# Editing a nanobody against Anaerostipes hadrus LexA

This site asks a binder to cover greasy side chains while accommodating the charges beside them: leucine, isoleucine, methionine and tyrosine lie near an acidic helix end and a lysine-bearing loop. The target is the LexA repressor of Anaerostipes hadrus, possibly just one domain of it, and the binder is a 120-residue nanobody. All structures and binding effects here come from computation, not measurement.

Target sequence: MLTPRTKDITIEHMNKAYQYIDEVIKERGYAPSVMDITKYLGYASKSSTHRILRMMEDEGMIILPKRNEGKIVIAKKDVKITKNGLEPNDKKV

Starting nanobody: QVQLQESGGGLVQPGGSLRLSCAASGSIEEIFRMGWYRQAPGKQREQVATITIGGRTKYADSVKGRFTISRDNAKNTVYLQMNSLKPEDTAVYYCNALARDYSGRLLYSWGQGTQVTVSS

The predicted pose of the binder on its target:
């Protein structure tokens, strides 16, 4: 979760990862692996990538799969994931 | 660039209500999350409530059941309905947003703050 003290470089990496994930899904129909993202960000380990991905999920940029359940999904305004795929969100509160 | 403009602060008696608004404007492609933080004198800024683009909300324990965050996507505006206000809710309330601009930059932006004072 972002805080008032979050470093600019972290925000830059979150954006870089978001763009990469979005582009790969659009081009290929499925999300890149954690290792693909690790290499793309230039990180030495997957643990740094997992931290960035959790921050992105907390901020609503992506939806992470639960263990063994699926793949990364880019969050979209006015849609939600259902068993029938992406559908428009209901009325705002 | 993304600008956030808060409104709706003021002086209210304990047990009263206020509704804060925060309108986002500028070069906005997408807003992933909007929310409210508050800072009382001598304290660190703390998260109060957030709402994501997908509609997921989170609340600080101290405000659950009393405060409600909502979002009007058409107006890029977030609201904080504050009920059953207590003196300890007295603080400057800041709107915050994580957004992408039209150049593809991710911006973590803050409003100027609006004062909420709960006093008898």
């Amino acid at each position: 979760m972002l805080t008032p003290r979050t470093k600019d470089i972290t925000i830059e990496h979150m954006n870089k990862a978001y763009q990469y994930i979005d582009e790969v899904i659009k081009e290929r129909g499925y999300a890149p692996s954690v290792m693909d993202i690790t290499k793309y960000l230039g990180y030495a380990s997957k643990s740094s990538t997992h931290r960035i991905l959790r921050m992105m999920e907390d901020e609503g940029m992506i939806i992470l799969p639960k263990r063994n359940e699926g793949k990364i999904v880019i969050a979209k305004k006015d849609v939600k994931i259902t068993k029938n795929g992406l559908e428009p969100n209901d009325k705002k509160v | 660039q993304v600008q956030l403009q808060e409104s709706g602060g003021g002086l209210v008696q304990p047990g009263g209500s206020l509704r804060l608004s925060c309108a986002a404007s500028g070069s906005i492609e997408e807003i992933f999350r909007m929310g409210w933080y508050r800072q009382a004198p001598g304290k660190q800024r703390e998260q109060v409530a957030t709402i994501t683009i997908g509609g997921r909300t989170k609340y600080a324990d101290s405000v659950k059941g009393r405060f409600t965050i909502s979002r009007d996507n058409a107006k890029n505006t977030v609201y904080l309905q504050m009920n059953s206000l207590k003196p300890e809710d007295t603080a400057v309330y800041y709107c915050n947003a994580l957004a992408r601009d039209y150049s593809g930059r991710l911006l973590y932006s803050w409003g100027q703050g609006t004062q909420v004072t709960v006093s008898s």

Numbering is sequential along each chain, not by an antibody scheme. Each mutant is made from, and compared with, the best design so far.

## R100->L

Once R100->L is adopted, the binder is predicted to bind more tightly. In CDR3, both the old arginine and the new leucine rest against target Y18, so leucine plausibly supplies the useful nonpolar contact without a charge to accommodate. Nearby contacts shift too: binder Y108 gains a hydrogen bond to target E59, while binder G104 loses one to target Q19. The edit is carried forward.

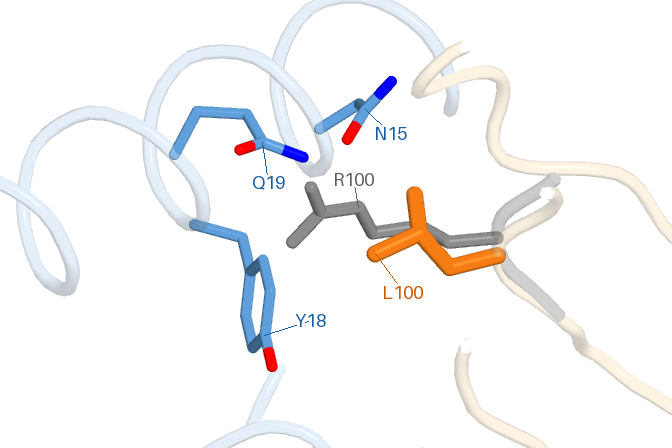
R100->L near target N15, Y18 and Q19, with the old side chain gray, the new one orange and target residues blue. The close-ups each come from a single predicted structure, whose polar contacts are dashed; the text counts only contacts that most of the models share.

## F32->W

Adding F32->W should make binding much weaker. The CDR1 phenylalanine sits against target Y18, G60 and M61, whereas the tryptophan mutant cannot be placed reliably on the target. The larger indole may not fit a space that suits a phenyl ring. F32 stays.

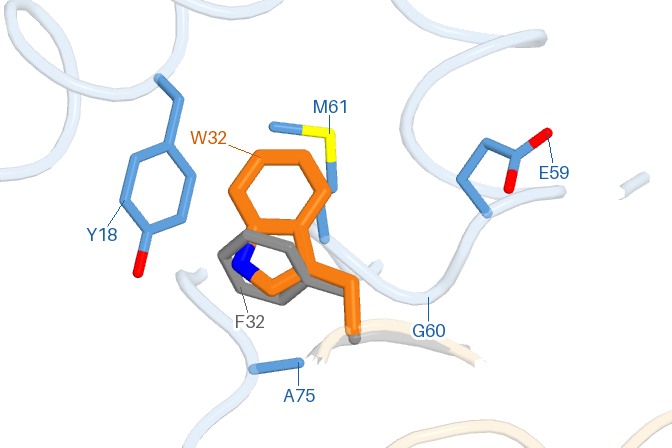
F32->W laid onto the earlier design's pose, with target Y18, E59, G60, M61 and A75.

## R33->S

With R33->S, the binder is expected to grip the target better. This CDR1 arginine forms a salt bridge with target E59, and serine replaces it with a hydrogen bond to the same glutamate. Binder T52 also gains contact with E59 and binder L98 with target L2, although Y108 lets go of E59. A compact hydroxyl may satisfy the carboxylate while letting its neighbours settle closer. The edit is kept.

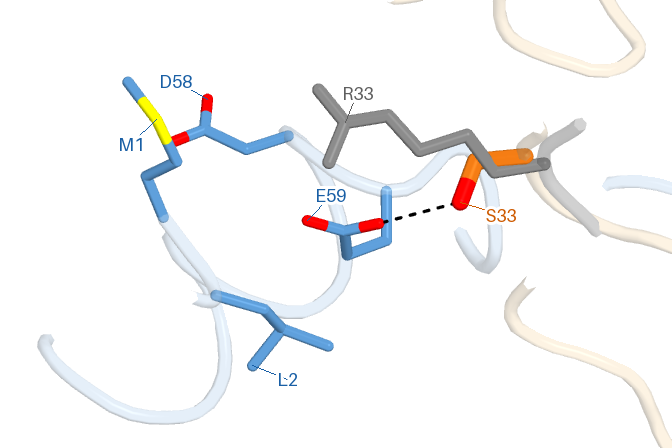
R33->S with target M1, L2, D58 and E59.

## Y108->S

The Y108->S mutant is predicted to bind far more loosely. The CDR3 tyrosine lies across target L2, T3 and I11 and hydrogen-bonds to the T3 backbone. Serine retains a hydroxyl but probably lacks the reach and surface to do that job, and no dependable complex emerges. Y108 stays.

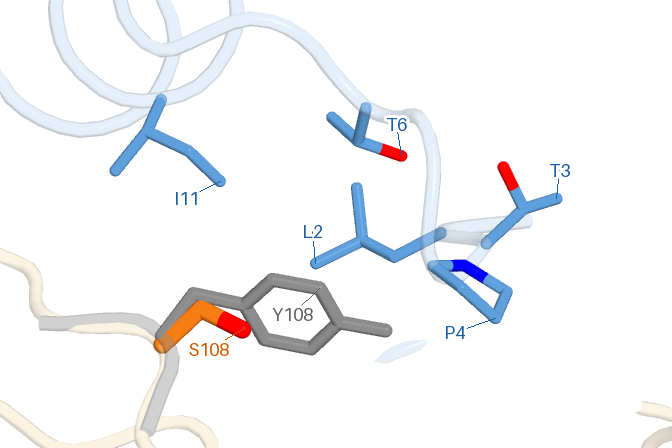
Y108->S overlaid on the earlier design's pose, with target L2, T3, P4, T6 and I11.

## R56->K

Adding R56->K should leave binding about the same. The CDR2 arginine hydrogen-bonds to the backbone of target E57 and D58, while lysine only grazes D58. Those bonds therefore seem dispensable, perhaps because either residue keeps a positive charge beside the acidic helix end. R56 is retained.

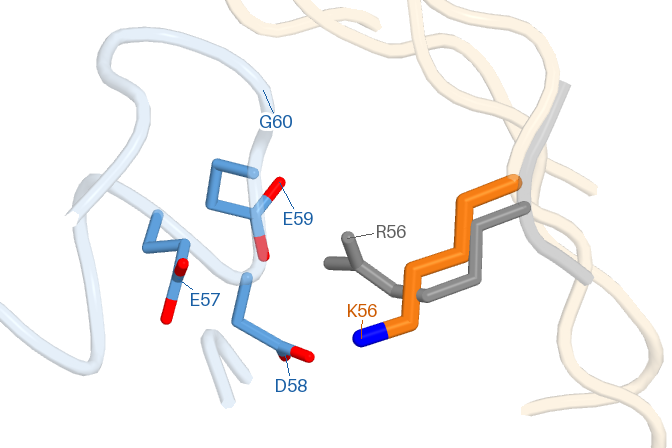
R56->K beside target E57, D58, E59 and G60.

## E30->D

With E30->D, the modelled grip is essentially unchanged. The CDR1 glutamate leans against target K77 and hydrogen-bonds to its backbone, whereas the shorter aspartate hardly reaches it. That this costs so little suggests the glutamate's interaction contributes little overall. The edit is not adopted.

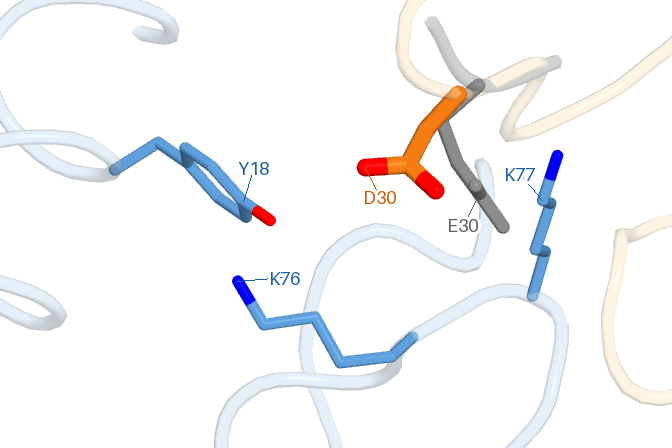
E30->D with target Y18, K76 and K77.

## L106->F

Once L106->F is introduced, the binder is predicted to bind far more loosely. The CDR3 leucine nestles among target I11, M14, N15 and M61. Phenylalanine keeps N15 and M61, adds a backbone hydrogen bond to N15 and reaches Y18, but loses I11 and M14. Binder F32 also loses target Y18.

The ring apparently cannot sit where the branched leucine does, and new hydrogen bonds elsewhere, from binder N96 to target K7 and binder Y108 to target E59, do not compensate. L106 stays.

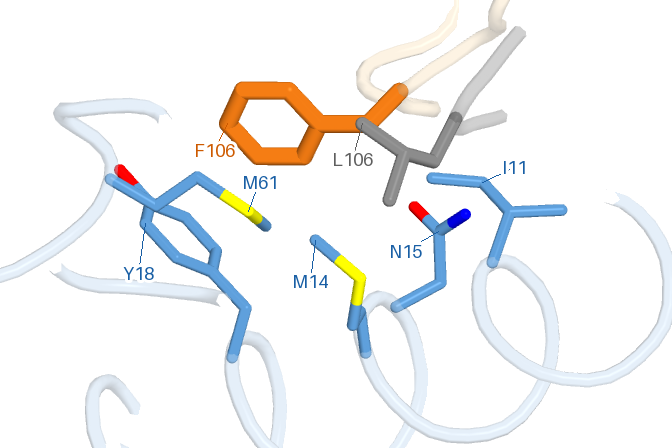
L106->F among target I11, M14, N15, Y18 and M61.

## Y108->P

Adding Y108->P should weaken binding greatly. The tyrosine's contacts with target L2, T3 and I11 give way to a complex too uncertain to interpret. Proline removes the aromatic ring and also constrains the CDR3 backbone, either of which could be responsible. The edit is discarded.

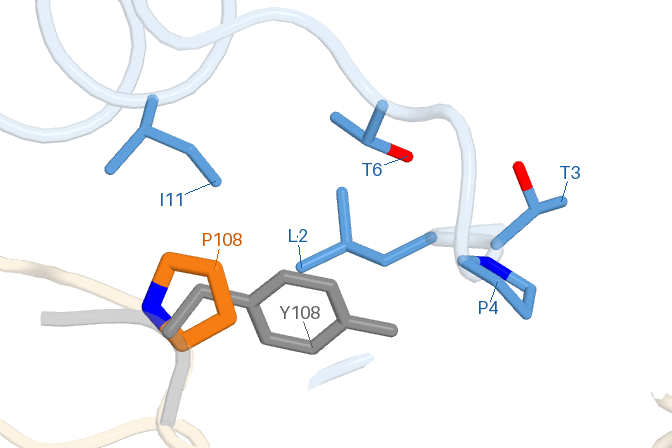
Y108->P superimposed on the earlier design's pose, with target L2, T3, P4, T6 and I11.

## E30->I

With E30->I, the binder is computed to grip the target better. Isoleucine gives up the glutamate's hydrogen bond to the target K77 backbone but lies against both K76 and K77, and binder F32 gains contact with target A75. Lysine has a long hydrocarbon stem beneath its charge, which may explain why a greasy partner suits this loop better than either acid. The edit is carried forward.

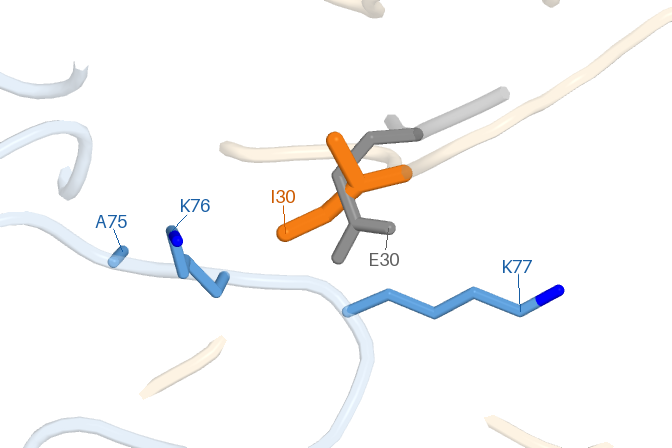
E30->I next to target A75, K76 and K77.

## Y108->N

The Y108->N mutant is expected to bind far more loosely. In the best design so far, the tyrosine still covers target L2, T3 and I11, though without its hydrogen bond to T3. Asparagine yields no trustworthy docking arrangement, suggesting that a small polar amide cannot replace that broad covering surface. Y108 stays.

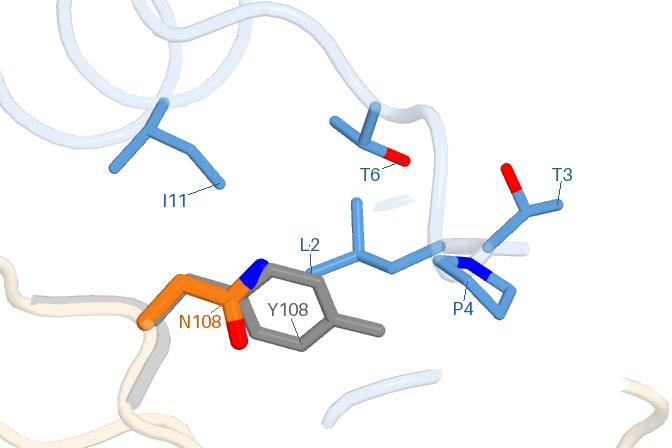
Y108->N laid onto the earlier design's pose, with target L2, T3, P4, T6 and I11.

## S33->A

Adding S33->A should make binding much weaker. Alanine removes just the hydroxyl that hydrogen-bonds to target E59, yet the binder no longer has a well-defined placement. Since arginine also works here, the likely requirement is a polar partner for that carboxylate, which smallness alone does not meet. S33 stays.

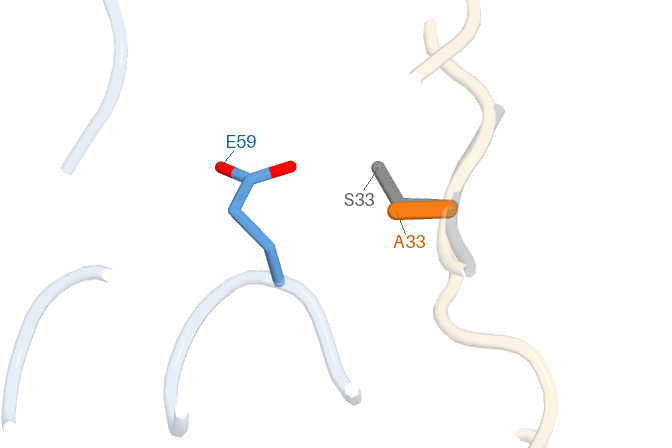
S33->A overlaid on the earlier design's pose, with target E59.

## I30->L

With I30->L, the predicted grip is about the same. Leucine keeps contact with target K76 but not K77, and binder K58 loses contact with target M1. The exact branching of this aliphatic side chain seems to matter little. I30 is retained.

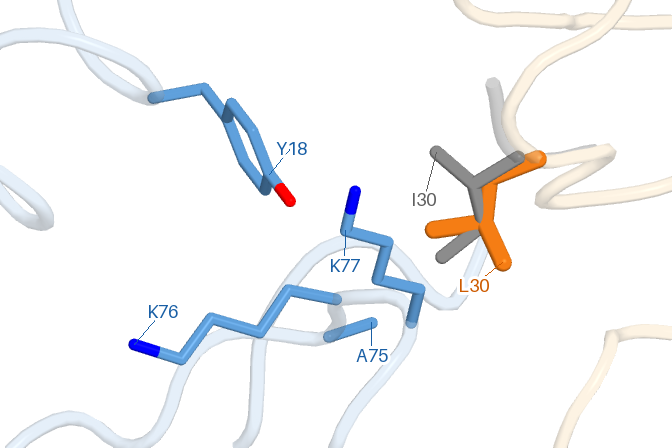
I30->L with target Y18, A75, K76 and K77.

## I53->V

Once I53->V is made, the binder is expected to bind much as before. By now this CDR2 isoleucine only brushes target G60. Valine touches target L86 instead, while binder I30 loses target K77. This looks like an even exchange of peripheral contacts, and I53 stays.

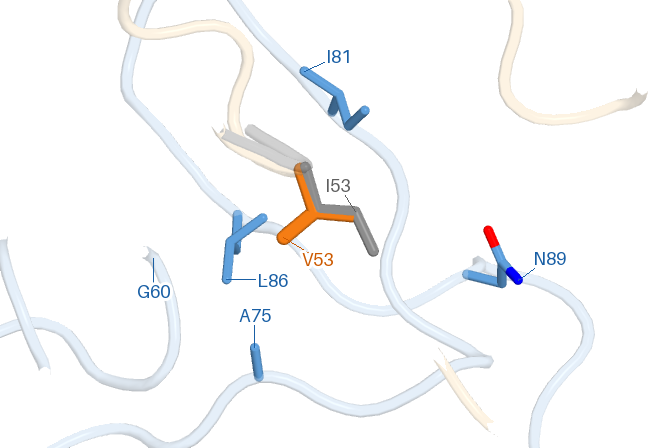
I53->V with target G60, A75, I81, L86 and N89.

## S33->F

Adding S33->F should weaken binding sharply. Serine's hydrogen bond to target E59 is impossible for a phenyl ring, and the mutant has no credible bound arrangement. Putting a bulky nonpolar group beside the carboxylate probably leaves the charge poorly satisfied. The edit is dropped.

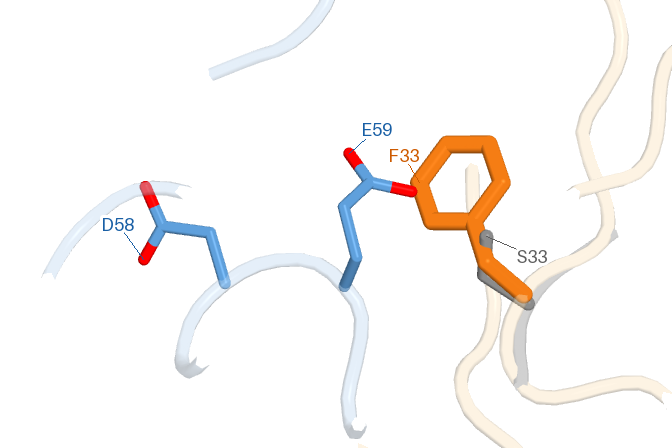
S33->F superimposed on the earlier design's pose, with target D58 and E59.

## S33->Q

With S33->Q, the modelled grip is far worse. Glutamine could in principle replace serine's hydrogen bond to target E59, but no reliable complex results, so contacts cannot explain the loss. Length alone is not the answer, because arginine is tolerated. Glutamine may lack both serine's close fit and arginine's compensating charge. S33 stays.

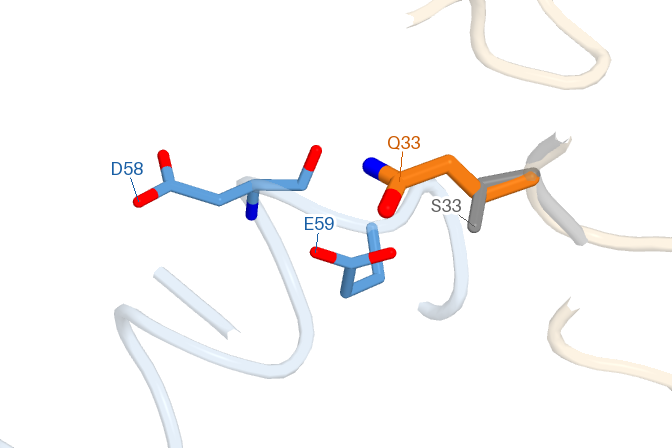
S33->Q laid onto the earlier design's pose, with target D58 and E59.

## L98->P

The L98->P mutant is predicted to bind far more loosely. This CDR3 leucine touches target L2, E59 and M61, linking the N-terminal segment to the helix end, and with proline the binder's position becomes uncertain. Proline shortens the side chain and removes a backbone NH, so it may disturb both the packing and the base of the loop. L98 stays.

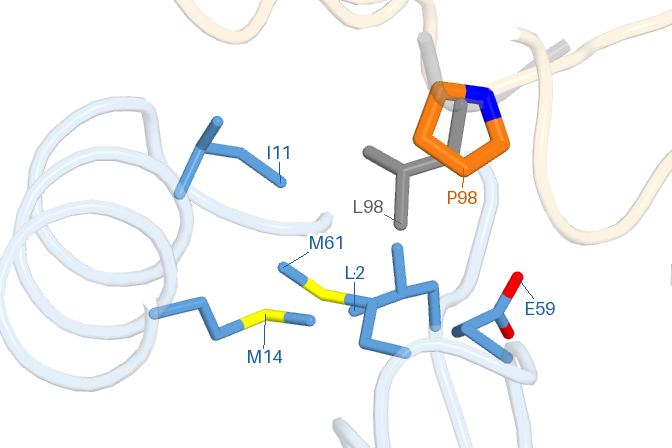
L98->P overlaid on the earlier design's pose, with target L2, I11, M14, E59 and M61.

## Y108->L

Adding Y108->L should make binding much weaker. Leucine offers a hydrophobic replacement for the tyrosine against target L2, T3 and I11, yet gives no convincing complex. Greasiness alone seems insufficient. Together with serine, proline and asparagine, this points to tyrosine's length and flat ring, although its hydroxyl is never tested separately. Y108 is retained.

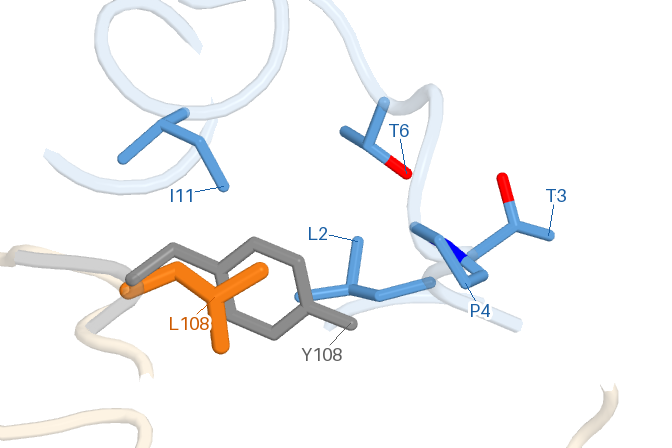
Y108->L laid onto the earlier design's pose, with target L2, T3, P4, T6 and I11.

## What this target wants from a binder

The best design overall carries E30->I/R33->S/R100->L. It is predicted to bind far better than the starting nanobody, with a confidently modelled interface.

Final nanobody: QVQLQESGGGLVQPGGSLRLSCAASGSIEIIFSMGWYRQAPGKQREQVATITIGGRTKYADSVKGRFTISRDNAKNTVYLQMNSLKPEDTAVYYCNALALDYSGRLLYSWGQGTQVTVSS

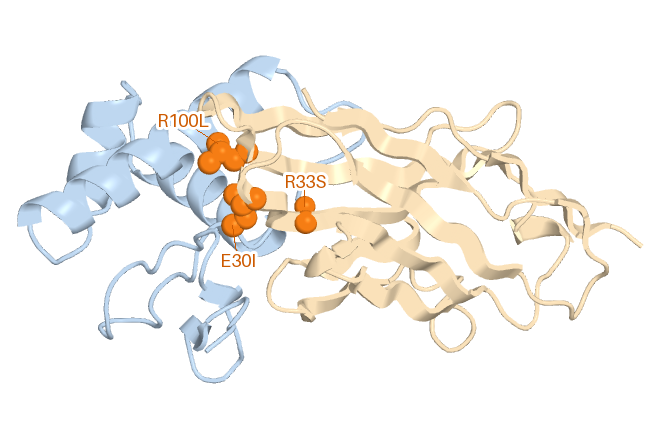
The final complex, with the target pale blue, the binder pale orange and side chains that differ from the start as orange spheres.

The predictions favor a closely fitted hydrophobic core: binder F32 against target Y18 and M61, L98 against L2 and M61, L106 against I11 and M14, and Y108 across L2, T3 and I11. Binder Y37, R45 and W110 add framework contacts with target P4, though none is tested by an edit.

At binder position 33, the predictions favor serine's compact hydrogen bond to target E59, with arginine workable but weaker. At positions 30 and 100 they favor aliphatic side chains over the original charged ones, even though position 30 faces lysines and leucine 100 is no longer a clear contact in the final model. Positions 53 and 56 tolerate the conservative swaps tried.

The predictions argue against larger rings at 32 and 106, proline at 98, nonaromatic replacements at 108, and alanine, phenylalanine or glutamine at 33.